# Substitutions in a nanobody against a bacterial Rho RNA-BD domain-containing protein

Target, a bacterial Rho RNA-BD domain-containing protein or one domain of it: MTAITPDMPTMQLLKIANDNHVGAIQLSEQDRAFLITILKEKAQDELEYGEEVEFEKVRLVRRVTGAVSIFFEKDEPPKPAKKKAAAEG

Starting nanobody: QVQLQESGGGLVQAGGSLRLSCVASGRISSRRSDVWFRQAPGKERKFVAAIVSEVAYYAESVKGRFTISRDNAKNTVHLQMNSLKPEDTAVYYCHSYDFRTRGHYWGKGTQVTVSS

Modelled complex:
């Protein structure tokens, strides 16, 4: 179990959060809370207002208000119907 | 350049207490995290406790026995270790990260030995 550290690159931390979310790795409650806190603190200094970064099913968002949120998405199929014209390409 | 120095390690009997200190020799912004790690001989370095800004986190094995704190006036981070067990024996390292500047700093470690 490699220690999570605050100086790890943000994208590496997002990958760890994604892998835990999809079940590829198992983090303890404490490690997950620590990781989430680190990501939010990094976003406060690394993202502009309204900016977001993502890795697969995880998005780290700096809202236009300055508040930071992290979102986890379920594994979903490709977007339907609205992209039928693009789906042929 | 910021340098970290740990102190307060030593030999103590099981059930005893020690207080580790980590003094920084330079400025770290208020947007900082401070972490204690430990490494026993032949084993990987493991997380012990952290303060990320104002929130404290603990490894399950030390929760309720160890307390991390920071004295900003003295630029010092402490680890109060109570109810020590032989399995707490390790070299303890402090680490600081500055979220604003992205500076990261490590101490050289202090030995803690808990005898049964």
């Amino acid at each position: 179990m490699t220690a999570i550290t605050p100086d790890m690159p943000t994208m590496q931390l997002l990958k760890i959060a994604n892998d835990n979310h999809v079940g590829a790795i198992q983090l303890s409650e404490q490690d997950r809370a620590f990781l989430i806190t680190i990501l939010k603190e990094k976003a406060q200094d690394e993202l502009e207002y309204g900016e977001e970064v993502e890795f697969e099913k995880v998005r780290l968002v700096r809202r236009v208000t300055g508040a930071v949120s992290i979102f986890f998405e379920k594994d979903e199929p490709p977007k339907p119907a609205k992209k039928k014209a693009a789906a042929e390409g | 350049q910021v340098q970290l120095q740990e102190s307060g390690g030593g030999l103590v009997q099981a059930g005893g207490s020690l207080r580790l200190s980590c003094v920084a020799s330079g400025r770290i912004s208020s947007r900082r995290s401070d972490v204690w790690f430990r490494q026993a001989p032949g084993k990987e370095r493991k997380f012990v406790a952290a303060i990320v800004s104002e929130v404290a986190y603990y490894a399950e094995s030390v929760k309720g026995r160890f307390t991390i704190s920071r004295d900003n006036a003295k630029n010092t981070v402490h680890l109060q270790m109570n109810s020590l067990k032989p399995e707490d024996t390790a070299v303890y390292y402090c680490h600081s990260y500055d979220f604003r500047t992205r500076g990261h700093y490590w101490g050289k470690g202090t030995q803690v030995t808990v005898s049964s």

The site combines the target's N-terminal loop, M1 to D7, with a helical stretch from Q30 to E46. Residues are numbered sequentially along each chain, without an antibody numbering scheme. All structures here are modelled, and all outcomes are computed rather than measured. Each variant is made from, and compared with, the current lead, initially the starting nanobody.

## Y57L

Binder Y57, in CDR2, rests against target A33 and F34 and hydrogen-bonds to T37. Would the Y57L variant be predicted to bind less well than the current lead?

Result: Yes, far less well. No reliable binding pose emerges. Leucine lacks both the ring and the hydroxyl, and the starting interface may be too fragile to spare them.

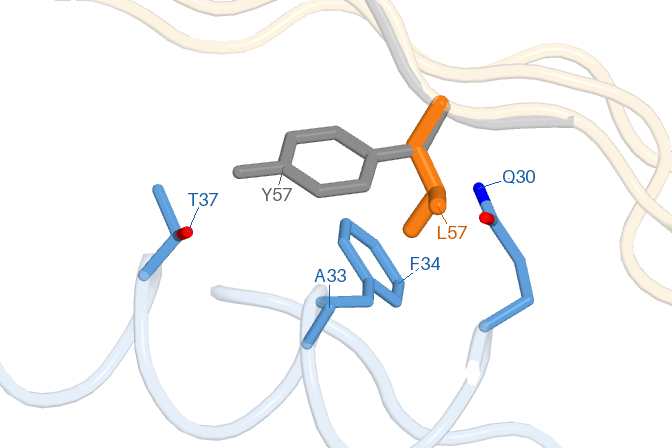
Y57L overlaid on the lead's pose near target A33, F34 and T37, with the old side chain gray, the new one orange and target residues blue. The close-ups each come from a single predicted structure, whose polar contacts are dashed; the text goes by what most predictions agree on, which may be fewer bonds.

## Y97N

In CDR3, binder Y97 lies against target P6 and D7 and hydrogen-bonds to K42. Is Y97N predicted to be the better binder?

Result: No, it is predicted to be far worse, and cannot be placed with confidence. Asparagine is probably too short to bridge the target's loop and helix as tyrosine does.

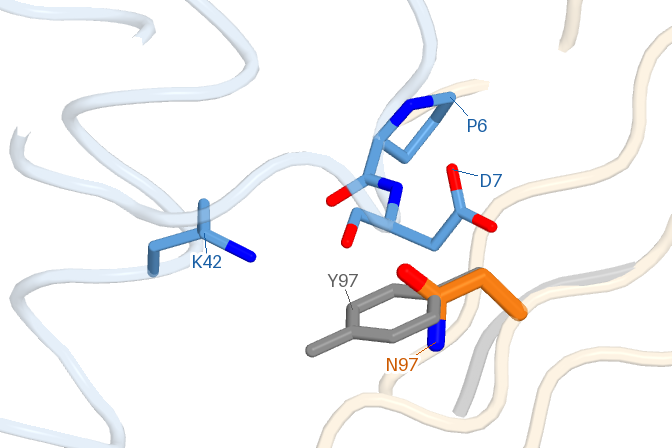
Y97N overlaid on the lead's pose, with target P6, D7 and K42.

## Y57L and R100K

Binder Y57 contacts target A33, F34 and T37, while R100 in CDR3 only grazes target D45. Is Y57L with R100K a predicted gain, loss or wash?

Result: A large loss, with no dependable pose. Y57L does this alone, so all we learn of R100K is that it provides no rescue.

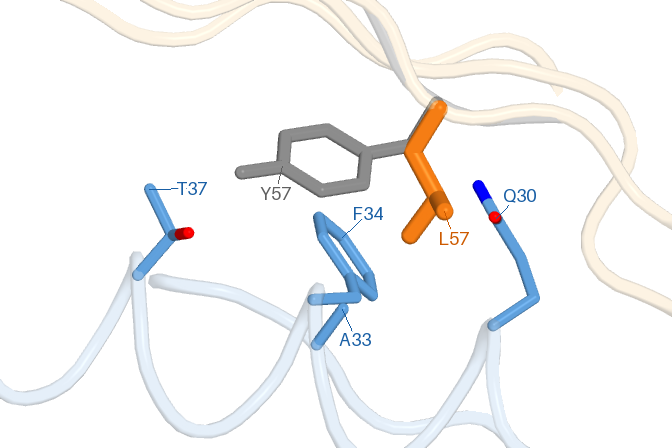
Y57L overlaid on the lead's pose, with target Q30, A33, F34 and T37.

## S33K and A50Y

Binder S33 in CDR1 touches target P6, and A50 in CDR2 touches target F34. Does S33K with A50Y enhance predicted binding?

Result: No, it sharply reduces predicted binding and leaves the pose uncertain. Both substitutions put large side chains where small ones meet the target, so crowding is plausible, though neither can be singled out.

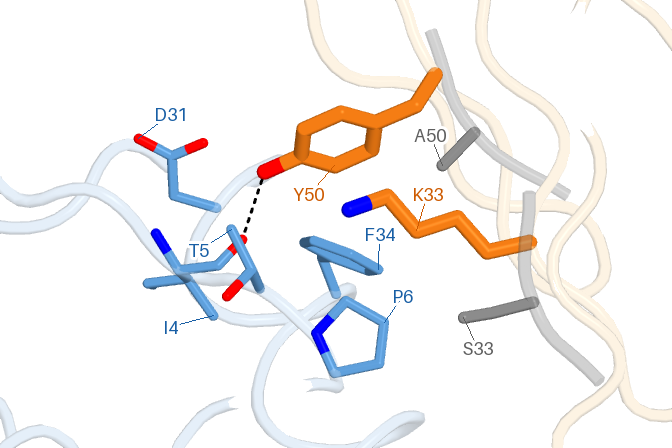
S33K and A50Y, with target residues including P6 and F34.

## Y57R and F99Y

Binder Y57 meets target A33, F34 and T37, and F99 in CDR3 lies against target P6, E41 and K42. How do Y57R and F99Y together affect recognition?

Result: Predicted recognition suffers. Y99 keeps the same partners. R57 still touches target F34, but now reaches M1 and Q30, hydrogen-bonds to the backbone of T2 and I4, and forms a salt bridge with D31.

Binder V55 gains contact with target A33 and T37, while binder V35 and F37 lose their hold on the target's N-terminal loop. The new polar bonds may not repay that lost packing.

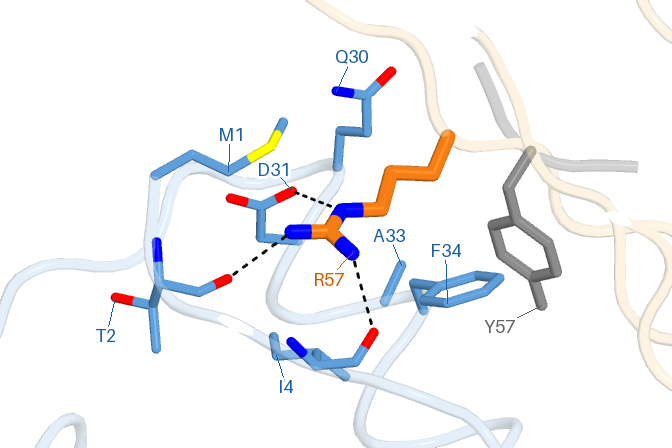
Y57R, with target residues including M1, T2, I4, D31 and F34.

## Y57N

Binder Y57 offers its ring to target A33 and F34 and a hydrogen bond to T37. Is Y57N likely to gain or lose affinity?

Result: It is expected to lose a great deal, and no trustworthy pose is found. Asparagine can hydrogen-bond, but probably offers too little reach and nonpolar surface for this patch.

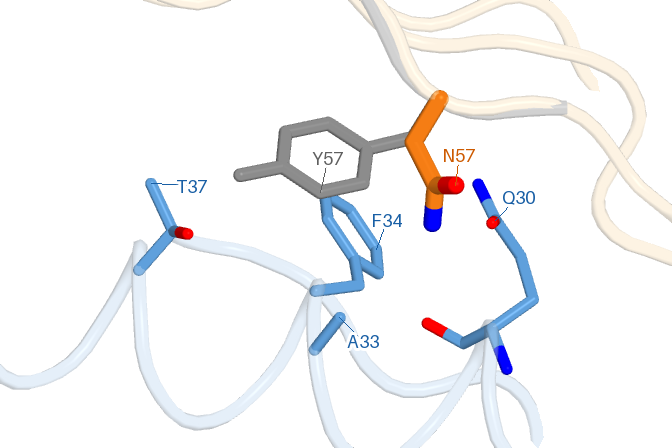
Y57N overlaid on the lead's pose, with target A33, F34 and T37.

## S33A and F99I

Binder S33 and F99 both touch target P6, and F99 also meets E41 and K42. Would S33A with F99I be predicted to bind less well?

Result: Yes, far less well, with the pose unresolved. Trading a flat ring for a branched side chain may spoil the fit, but the lost serine hydroxyl could also matter.

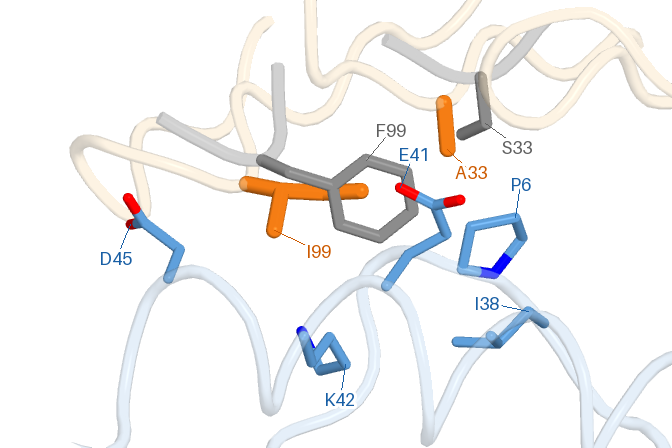
F99I and S33A, with target residues including P6, E41 and K42.

## S33R and F99Y

Binder S33 sits against target P6, and F99 spans P6, E41 and K42. Is S33R with F99Y predicted to be the better binder?

Result: No, it is predicted to be far worse and has no convincing pose. Y99 keeps its contacts when paired with R57, so suspicion falls on the bulky arginine at 33, although it is not tested alone.

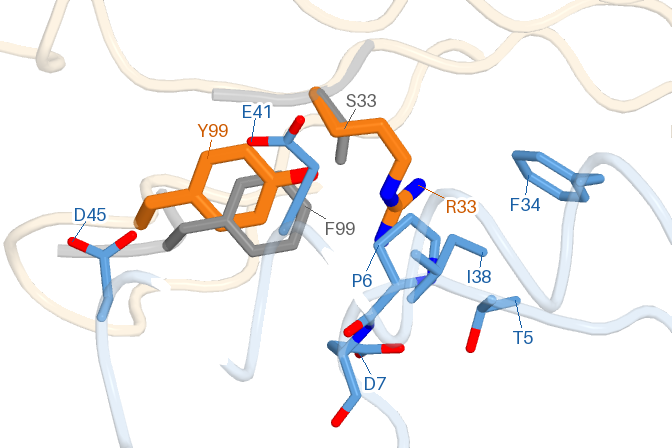
F99Y and S33R overlaid on the lead's pose, with target residues including P6, F34 and E41.

## V55I and H104S

Binder V55 in CDR2 has no consistent target contact, and H104 in CDR3 leans on target D7. Is V55I with H104S a predicted gain, loss or wash?

Result: A large gain, and both substitutions enter the current lead. S104 keeps the contact with target D7 and adds a hydrogen bond, while I55 makes no lasting contact. Binder V35 now reaches target F34, and binder H95 reaches target P6.

A small hydroxyl suits an aspartate and may let the nanobody settle closer, though this pair cannot separate the contributions.

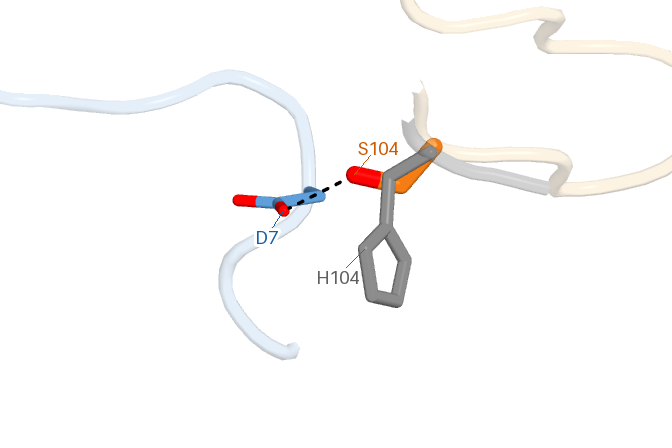
H104S, with target D7.

## V52K

Binder V52 in CDR2 nestles against target F34 and T37. Does V52K enhance predicted binding?

Result: No, it greatly reduces predicted binding. K52 keeps target T37 and forms a salt bridge with E41, but leaves F34. Binder F99 picks up target I38, while binder R31 loses target Q44 and binder S33 loses target P6. The charge pair seems a poor exchange for nonpolar contact with F34.

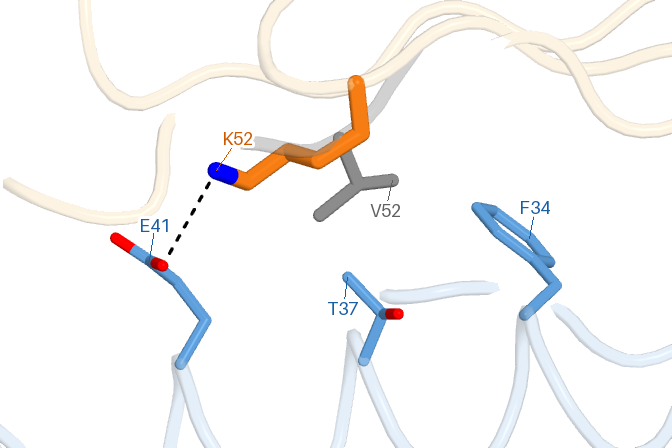
V52K, with target F34, T37 and E41.

## S53A

Binder S53 in CDR2 hydrogen-bonds to target E41. What does S53A do to recognition?

Result: Predicted recognition looks essentially the same, and the current lead stays. A53 touches target E41 without the hydrogen bond, and the contacts of binder V35 with target F34 and binder H95 with target P6 lapse. The hydroxyl appears dispensable, perhaps because water competes for such bonds.

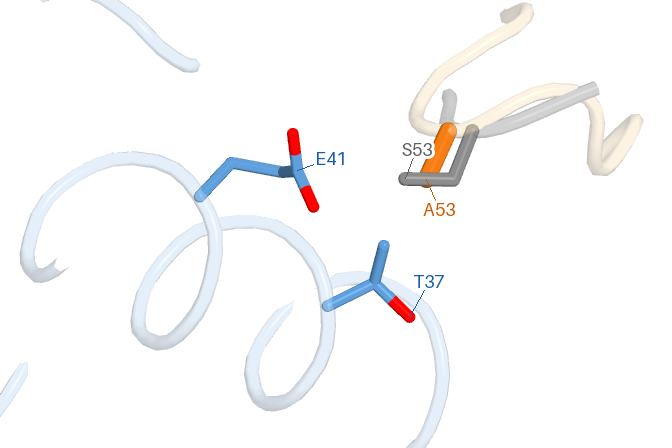
S53A, with target T37 and E41.

## R100N

Binder R100 only brushes target D45. Is R100N likely to gain or lose affinity?

Result: It is expected to lose affinity. N100 is just as peripheral. Binder R102 gains a salt bridge with target D45, while binder R31 loses its own and also leaves target Q44. The cost may be indirect, through disturbing R31 or removing positive charge near an acidic surface.

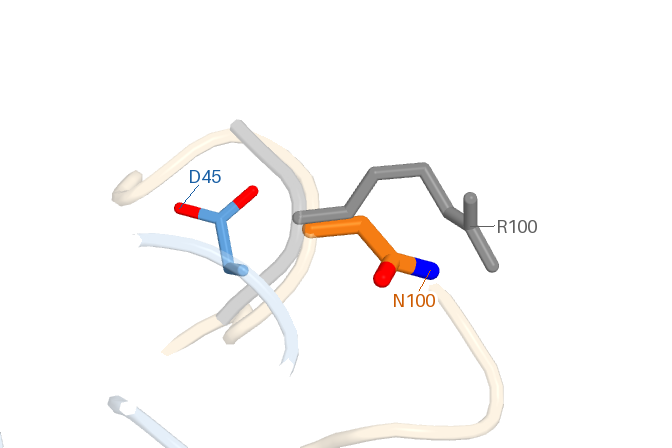
R100N, with target D45.

## F99S

In the current lead, binder F99 lies along target E41 and K42. Would F99S be predicted to bind less well?

Result: Yes, far less well. S99 hydrogen-bonds to target D45 but gives up E41 and K42. Binder V52 gains target I38, and the backbone of binder Y58 loses a hydrogen bond to target Q30. The ring probably covers the nonpolar stems of E41 and K42, which serine cannot do.

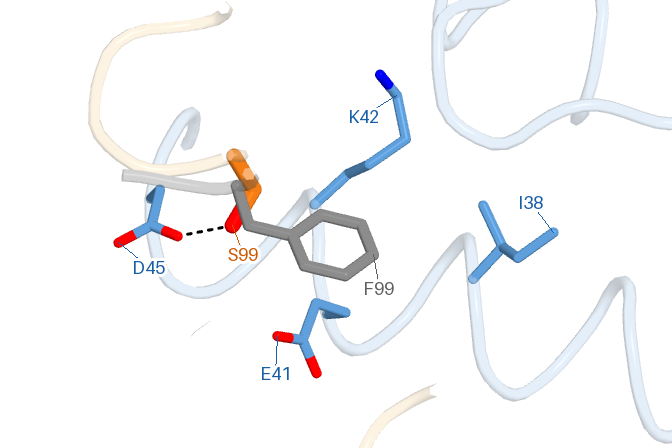
F99S, with target I38, E41, K42 and D45.

## Y57L with I55 and S104 present

Binder Y57 still rests on target A33 and F34 and hydrogen-bonds to T37. Is Y57L predicted to be the better binder in this background?

Result: Yes, it is predicted to be better and becomes the current lead. L57 fits against target A33, F34 and T37, and binder V52 extends to target I38 and E41. Binder S53 trades its hydrogen bond to target E41 for simple contact, and binder Y58 loses its backbone bond to target Q30.

The same substitution is a large predicted loss in the starting nanobody. One reading is that, once I55 and S104 are present, the pose no longer depends on tyrosine, and leucine lets CDR2 fit the helix more snugly.

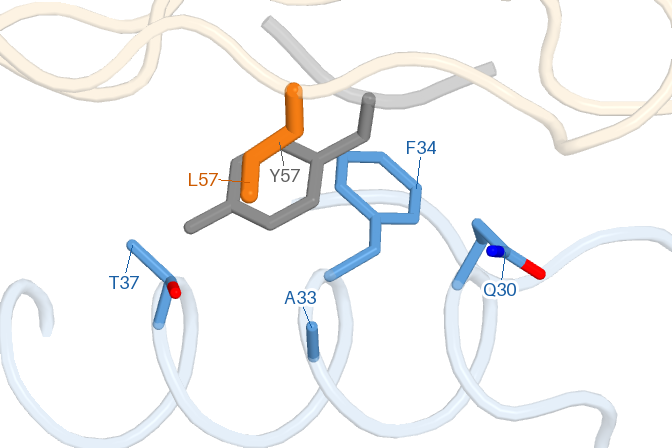
Y57L, with target Q30, A33, F34 and T37.

## Y58G

Binder Y58 in CDR2 makes only glancing contact with target Q30. Is Y58G a predicted gain, loss or wash?

Result: A wash, so it is not carried forward. G58 is equally marginal, suggesting that the ring adds little to the interface.

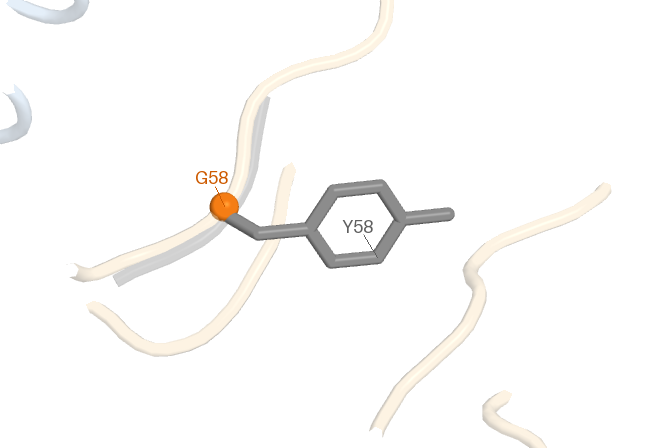
Y58G, with no target residue close enough to be drawn.

## Y58F

Binder Y58 remains at the fringe, by target Q30. Does Y58F enhance predicted binding?

Result: No, predicted binding is about unaltered, and Y58 stays. F58 also just skims target Q30, so the hydroxyl seems unimportant too.

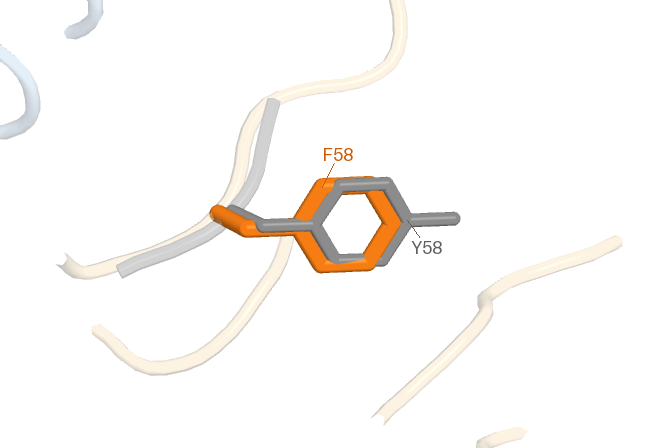
Y58F, with no target residue near enough to show.

## R31F and S104D

Binder R31 in CDR1 forms salt bridges with target E41 and D45, hydrogen-bonds to the E41 backbone and touches Q44. Binder S104 hydrogen-bonds to target D7. How do R31F and S104D together affect recognition?

Result: Predicted recognition suffers badly, and no credible pose remains. Phenylalanine cannot form salt bridges, and aspartate at 104 would probably repel target D7. Either could be responsible.

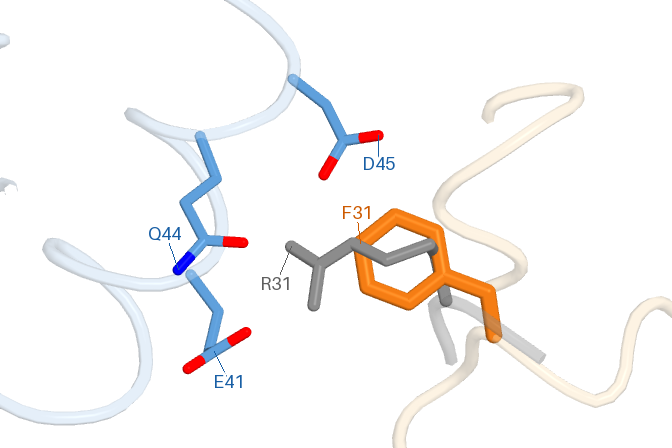
R31F overlaid on the lead's pose, with target E41, Q44 and D45.

## I55V

In the current lead, binder I55 touches target T37. Is I55V likely to gain or lose affinity?

Result: Likely neither, as predicted affinity holds, and I55 stays. V55 hardly reaches target T37. This points to H104S as the main source of the earlier paired gain, although the reversal is made with L57 present.

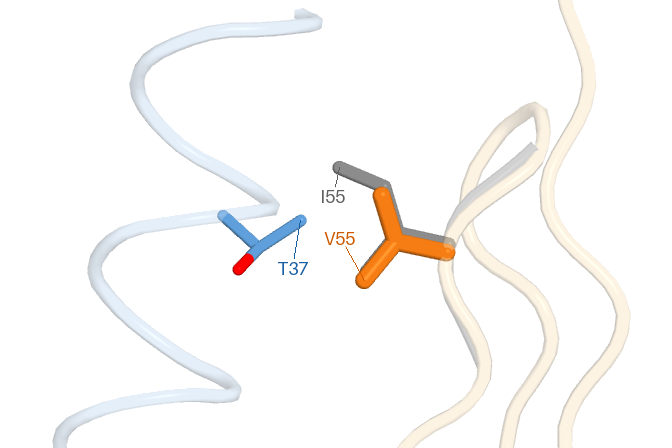
I55V, with target T37.

## Y97E and F99R

Binder Y97 meets target P6 and D7 and hydrogen-bonds to K42, while binder F99 covers target E41, K42 and D45. Would Y97E with F99R be predicted to bind less well?

Result: Yes, far less well, with no reliable pose. Both rings are lost, and the new charges may sit near like ones, E97 by target D7 and R99 by target K42. Their effects cannot be separated.

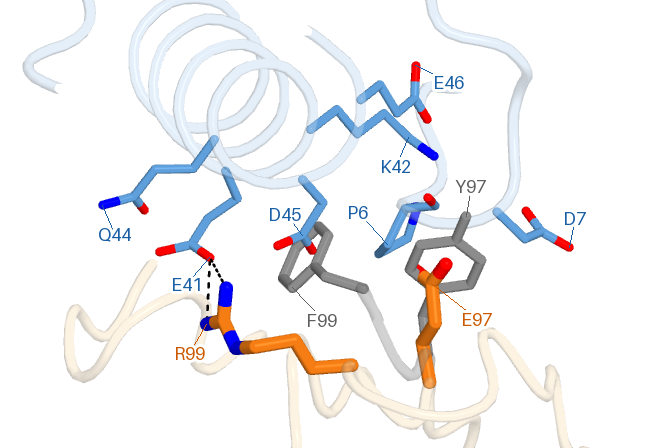
F99R and Y97E, with target residues including P6, D7, E41, K42 and D45.

## What this target wants

The best design carries V55I, Y57L and H104S. It is predicted to bind far better than the starting nanobody, with a confidently modelled interface.

Final nanobody: QVQLQESGGGLVQAGGSLRLSCVASGRISSRRSDVWFRQAPGKERKFVAAIVSEIALYAESVKGRFTISRDNAKNTVHLQMNSLKPEDTAVYYCHSYDFRTRGSYWGKGTQVTVSS

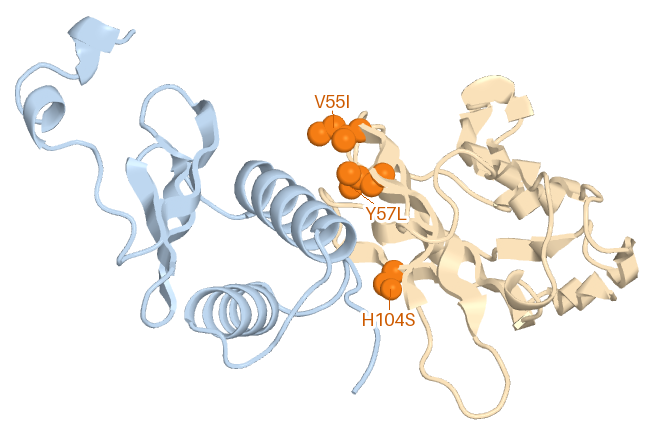
The final complex, with the target pale blue, the binder pale orange and side chains that differ from the start as orange spheres.

The predictions favor compact nonpolar side chains against target A33, F34, T37 and I38. Binder V52 and L57 supply these, supported by V35, F47 and A50, though leucine at 57 is favored only after the substitutions at 55 and 104.

They also favor aromatic rings in CDR3, with binder Y97 bridging target P6, D7 and K42, and F99 covering target E41 and K42. On weaker evidence from paired substitutions, they favor serine at binder 104 for target D7, arginine at 31 for target E41 and D45, and small residues at 33 and 50. Binder R100 is worth keeping despite its slight contact, while positions 53, 55 and 58 tolerate the alternatives tried.

The predictions argue against shrinking the CDR3 rings, placing an acid beside target D7, or giving up packing for a new salt bridge or hydrogen bond.